Scientist: The target is Integron, from Rhodobacterales, possibly just one domain of it: MKNLLISATVATLCCSALAAQTSVEQSKSIPIMLLPDTDHGTCSIGLQVNQGGAELRSGPGTQFPVIAILEAGHVVSGCNEQDGWDGVIDGQDETCSIGISVATPRPYIGPCDSGWIDQNSLTSIYG

The starting minibinder is: NFYDFEDIFYRMFRNLPPEMYREMLKNFRRRYPRLKRYIRAEARGSKDKPYYYKLFRKRARKLMRYDYRRYLRQLRQ

Colleague: Every structure and every verdict on binding here comes from computation, not from measurement.

Scientist: What does Arg73→Gln do to the binder?

Colleague: It scores below the starting design, which remains our template. Arg73, in the binder's third helix, rests against the target's Gly84, and glutamine does the same, so the contacts don't explain the drop. The lost positive charge may matter, since this part of the target is acidic.

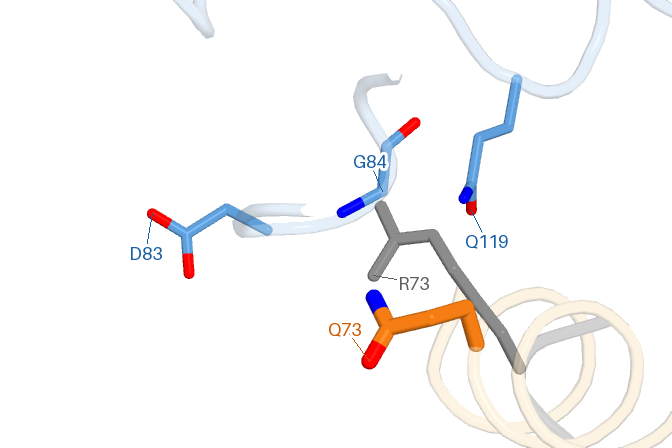
Arg73→Gln near the target's Asp83, Gly84 and Gln119, with the old side chain in gray, the new one in orange and target residues in blue. Only one of the repeated predictions is pictured each time, with dashes for its possible hydrogen bonds; the text counts only contacts that most of the models share.

Scientist: And Tyr71→Leu, in the same helix?

Colleague: The calculation disfavors it. Tyr71 has no consistent contact with the target, yet with leucine the model cannot place the binder confidently. No lost contact accounts for that, though the ring might help support the binder's own fold.

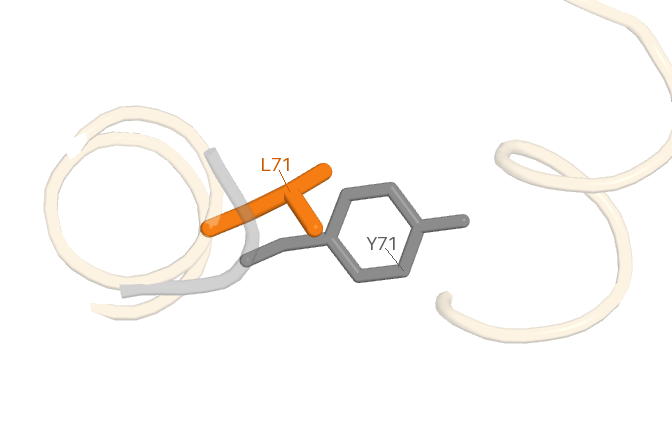
Tyr71→Leu, with no target residue near enough to be drawn.

Scientist: How about Lys58→Glu together with Arg70→Gln?

Colleague: That variant is far less likely to bind, by the model, and its position on the target becomes uncertain. In the template's third helix, Lys58 lies against the target's Asp39 and forms a salt bridge with it, while Arg70 hydrogen-bonds to the backbone of the target's Gln119 and Leu122. Glutamate would put like charges together, and glutamine is shorter than arginine and neutral. Either substitution could be responsible.

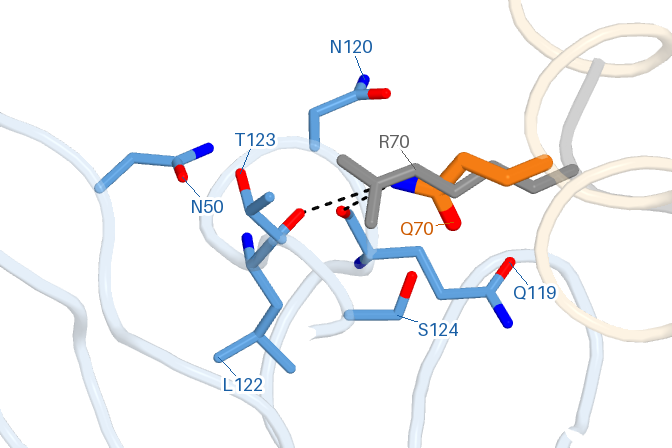
Arg70→Gln, with the target's Gln119, Asn120, Leu122 and Ser124.

Scientist: What happens with Arg34→Gln and Tyr66→Leu?

Colleague: They score far below the template, with no reliable placement. Arg34, in the second helix, leans on the target's Ile125. Tyr66, in the third, nestles among the target's Ile45, Leu47, Glu81, Asp86 and Ser124 and hydrogen-bonds to Asp86. Leucine keeps some hydrophobic bulk but has neither ring nor hydroxyl. I suspect that loss, although this pair cannot separate the two effects.

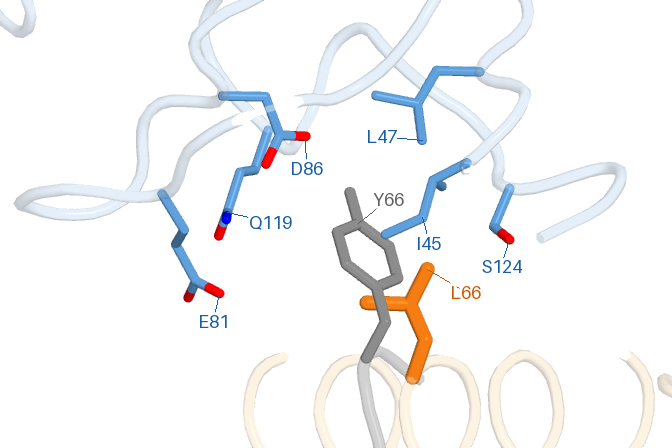
Tyr66→Leu among the target's Ile45, Leu47, Glu81, Asp86 and Ser124.

Scientist: What about Lys62→Met alone?

Colleague: It is computed to be strongly unfavorable. Lys62, in the third helix, makes a salt bridge with the target's Asp37, hydrogen-bonds to Ser44 and lies along Ile45. With methionine, no convincing complex emerges. Methionine resembles the greasy stem of lysine but lacks its charged tip, which suggests that packing alone is not enough here.

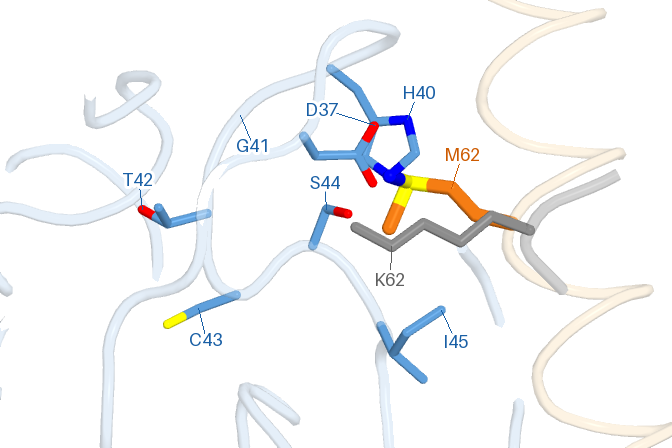
Lys62→Met beside the target's Asp37, Ser44 and Ile45.

Scientist: How does Tyr66→Lys fare?

Colleague: The calculation heavily disfavors it and cannot settle on a binding arrangement. Lysine might seem a match for the target's Glu81 and Asp86, but the site also includes the hydrophobic Ile45 and Leu47. A thin, flexible chain probably cannot cover that surface as a ring does.

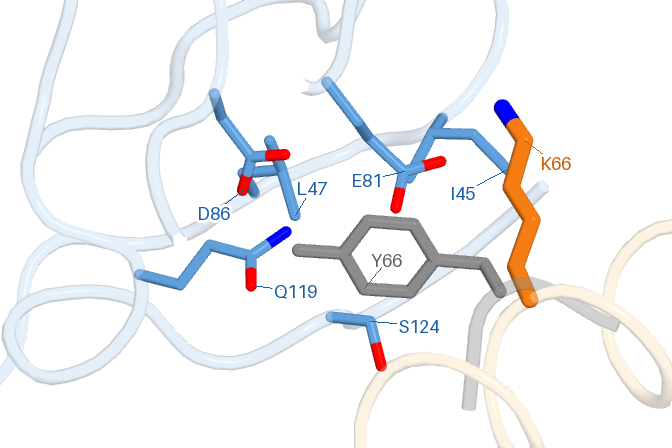
Tyr66→Lys laid onto the earlier design's pose, near the target's Ile45, Leu47, Glu81 and Asp86.

Scientist: And Lys62→Tyr with Arg70→Ser?

Colleague: This variant falls far below the template, and its docking is uncertain. Tyrosine cannot replace the salt bridge to the target's Asp37, and serine is probably too short to reach the backbone that Arg70 holds. Methionine has already shown position 62 to be sensitive, so we learn little about serine itself.

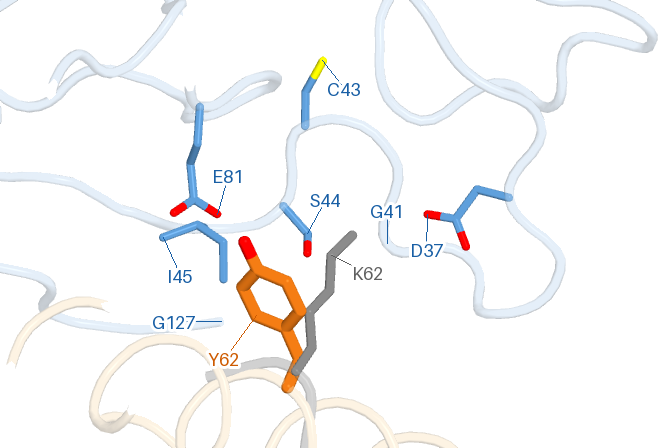
Lys62→Tyr laid onto the earlier design's pose, near the target's Asp37, Ser44 and Ile45.

Scientist: What does the model make of Arg31→Tyr?

Colleague: It rates the variant less likely to bind. Arg31 reaches from the second helix to hydrogen-bond with the target's Ser124, and with tyrosine the binder has no dependable position. Tyrosine can form hydrogen bonds too, but its rigid, neutral ring may be a poor stand-in for a long, flexible, charged side chain.

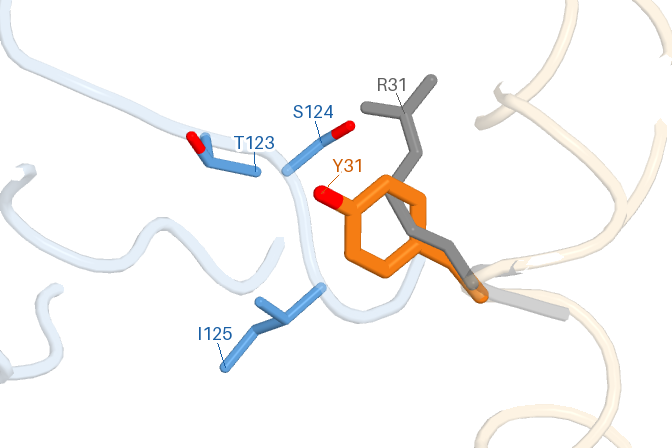
Arg31→Tyr next to the target's Thr123, Ser124 and Ile125.

Scientist: Suppose we combine Leu63→Phe and Arg70→Met?

Colleague: The pair is computed to be very unfavorable, and the pose is unresolved. Leu63, in the third helix, sits against Tyr126 and Gly127 at the end of the target chain, where phenylalanine may fit poorly. Methionine cannot donate the hydrogen bonds that Arg70 gives to the target's backbone. I can't apportion the loss between them.

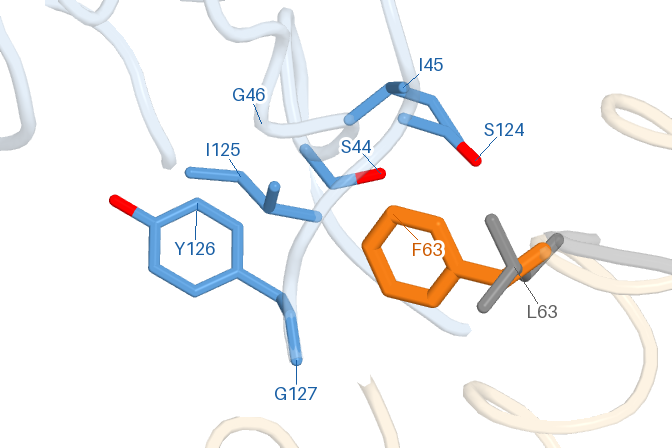
Leu63→Phe, with the target's Ile45, Ile125, Tyr126 and Gly127.

Scientist: How about Lys62→Arg with Arg73→Leu?

Colleague: It scores well below the template, a large drop, again without a trustworthy pose. Arginine keeps the charge at 62, but its broad tip may not fit between the target's Asp37 and Ser44 as lysine's does. Leucine, meanwhile, removes the charge near the target's Gly84, as glutamine did earlier. So this doesn't establish that arginine alone is unsuitable at 62.

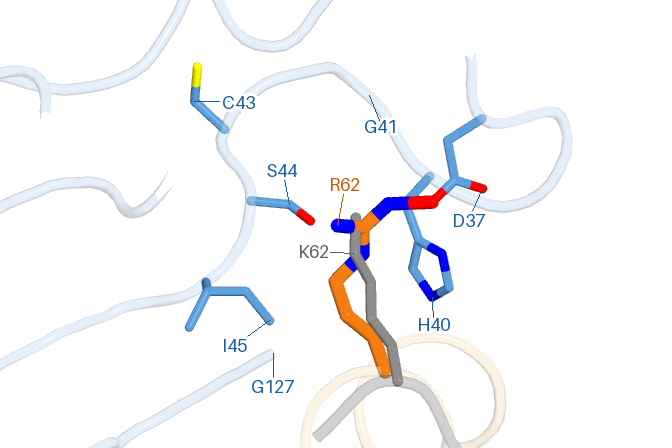
Lys62→Arg near the target's Asp37, Ser44 and Ile45.

Scientist: And Tyr66→Phe?

Colleague: By the model, it is much less likely to bind. The ring stays and only the hydroxyl goes, yet the binder can no longer be placed with confidence. That points to the hydrogen bond with the target's Asp86. Taken with the lysine and leucine variants, it suggests the site needs a ring and a polar tip together.

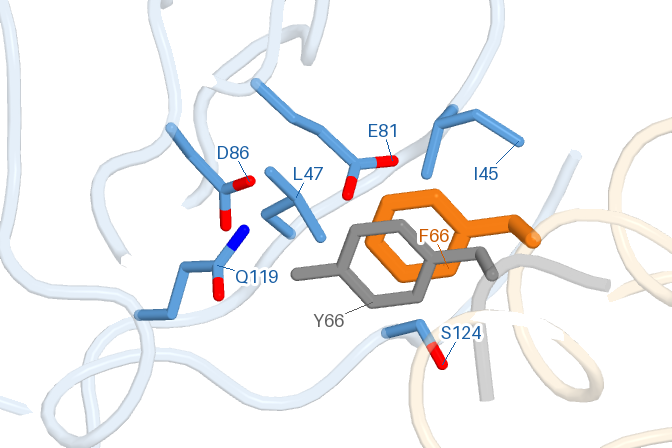
Tyr66→Phe among the target's Ile45, Leu47, Glu81 and Asp86.

Scientist: What about Glu6→Lys, in the first helix?

Colleague: The calculation favors it, and this variant becomes the template. Neither glutamate nor lysine makes a lasting contact with the target, though elsewhere the binder's Leu35 now meets the target's Tyr126. The effect is presumably indirect. Reversing the charge may suit a target with a net negative charge, or may subtly change how the binder's helices sit.

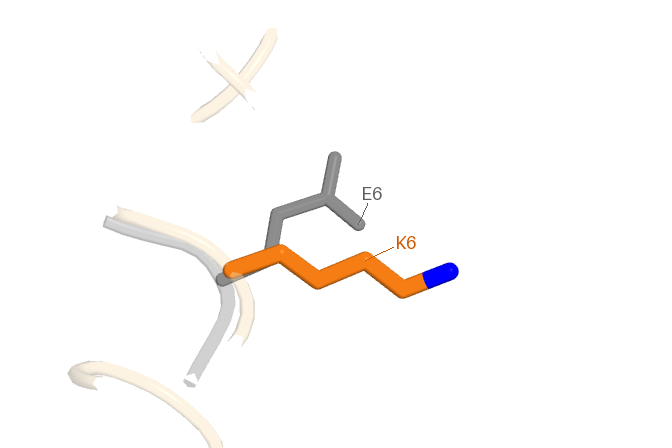
Glu6→Lys, with no target residue close enough to be shown.

Scientist: With Lys6 in place, what does Tyr38→Ala do?

Colleague: It scores far below the new template. In that design, Tyr38 in the second helix packs against the target's Tyr126, whereas alanine keeps no regular contact. With its neighbors as they are, the small methyl group apparently does not make up for the ring.

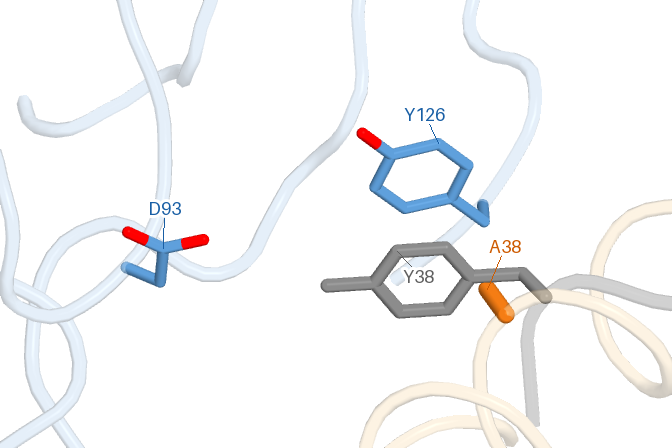
Tyr38→Ala near the target's Asp93 and Tyr126.

Scientist: And Leu63→Met on the same template?

Colleague: That is strongly disfavored by the calculation. Leucine here contacts the target's Tyr126, while methionine touches both Ile125 and Tyr126, and the binder's Lys62 picks up Gly127. Those added contacts don't explain the result. Perhaps leucine's compact, branched shape fits better than a flexible chain. Touching more of the target does not guarantee better predicted binding.

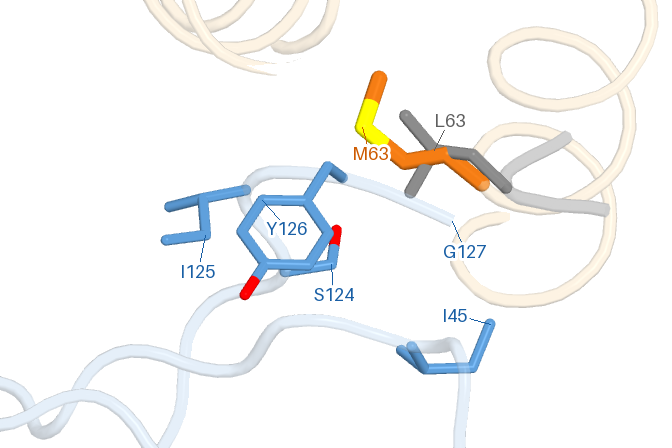
Leu63→Met beside the target's Ile125, Tyr126 and Gly127.

Scientist: What happens when Arg34→Asn and Tyr38→Ala come together?

Colleague: The pair scores above the template and replaces it, keeping Lys6. Arg34 had been hydrogen-bonding to the target's Gln48 and lying against Ile125. The shorter Asn34 instead hydrogen-bonds to the backbone of Ile125, and Ala38 now does reach the target's Tyr126. The binder's Leu35 gains contact with Gly127, while its Arg59 loses a hydrogen bond to that residue's backbone.

Since Ala38 without Asn34 scores so poorly, asparagine makes the difference in that setting. Shrinking both side chains, a helical turn apart, may let the second helix settle closer to the target's last residues. We have no variant with Asn34 alone, so the gain belongs to the pair.

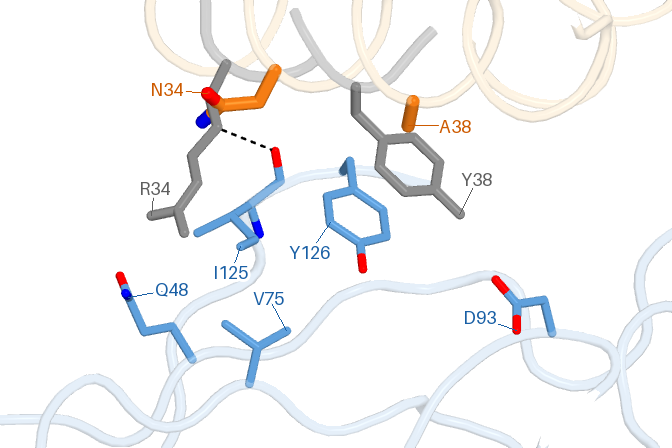
Arg34→Asn and Tyr38→Ala, with the target's Gln48, Ile125 and Tyr126.

Scientist: From there, how do Arg31→Asn and Leu63→Gln fare?

Colleague: They are computed to be unfavorable, so the template stays. Arg31 had hydrogen-bonded to the side chain and backbone of the target's Ser124 and packed against Ser124 and Ile125, whereas Asn31 only rests on Tyr126. Leu63 had covered Tyr126 and Gly127. Gln63 lies against Ile45, Gly46, Ile125 and Tyr126, hydrogen-bonding to Ser124 and to the backbone of Gly46 and Ile125.

The binder also shifts. Its Phe28 and Ala60 meet the target's Tyr126, and its Ala38 meets Gly127. But Leu35 leaves Gly127, Lys58 loses its salt bridge to Asp39, and Arg59 loses its hydrogen bond to the backbone of His40. The new contacts seem not to repay those losses, though neither substitution can be singled out.

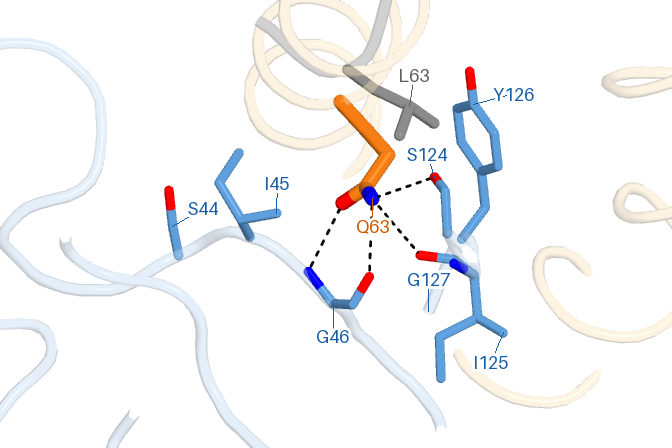
Leu63→Gln among the target's Ile45, Gly46, Ser124, Ile125 and Tyr126.

Scientist: Which design comes out best overall?

Colleague: The one carrying Glu6→Lys, Arg34→Asn and Tyr38→Ala. It scores far above the starting design, and its interface is predicted with confidence. Its sequence is: NFYDFKDIFYRMFRNLPPEMYREMLKNFRRRYPNLKRAIRAEARGSKDKPYYYKLFRKRARKLMRYDYRRYLRQLRQ

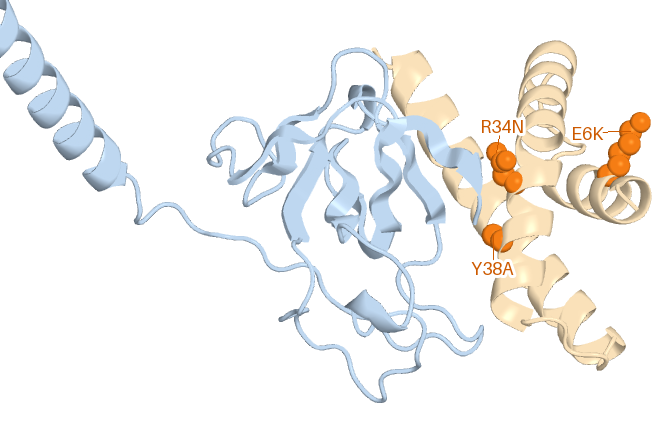
The final complex, with the target in pale blue, the binder in pale orange and the side chains that differ from the start as orange spheres.

Scientist: So what does this target want from a binder?

Colleague: The predictions favor a positively charged helix built around Tyr66, with its ring on the target's Ile45 and Leu47 and its hydroxyl on Asp86. Lys62 should bridge to the target's Asp37, with Leu63 against Tyr126 and Gly127. Around them, the binder's Lys58 and Arg69 pair with Asp39 and Glu81, its Asp67 bonds to Ser124, and its Arg59, Arg70 and Arg73 supply hydrogen bonds. At the edges, the binder's Arg44 pairs with Glu94 and its Tyr51 rests on His40. Several of these positions are never varied alone, so their individual worth is less certain.

In the second helix, the model prefers a long Arg31 reaching the target's Ser124, and a short, polar Asn34 together with a small Ala38. Away from the interface, it favors lysine over glutamate at 6 and tyrosine over leucine at 71. It argues against removing positive charges from the third helix, dropping the hydroxyl of Tyr66, exchanging Leu63 even for methionine, and shrinking Tyr38 while Arg34 remains.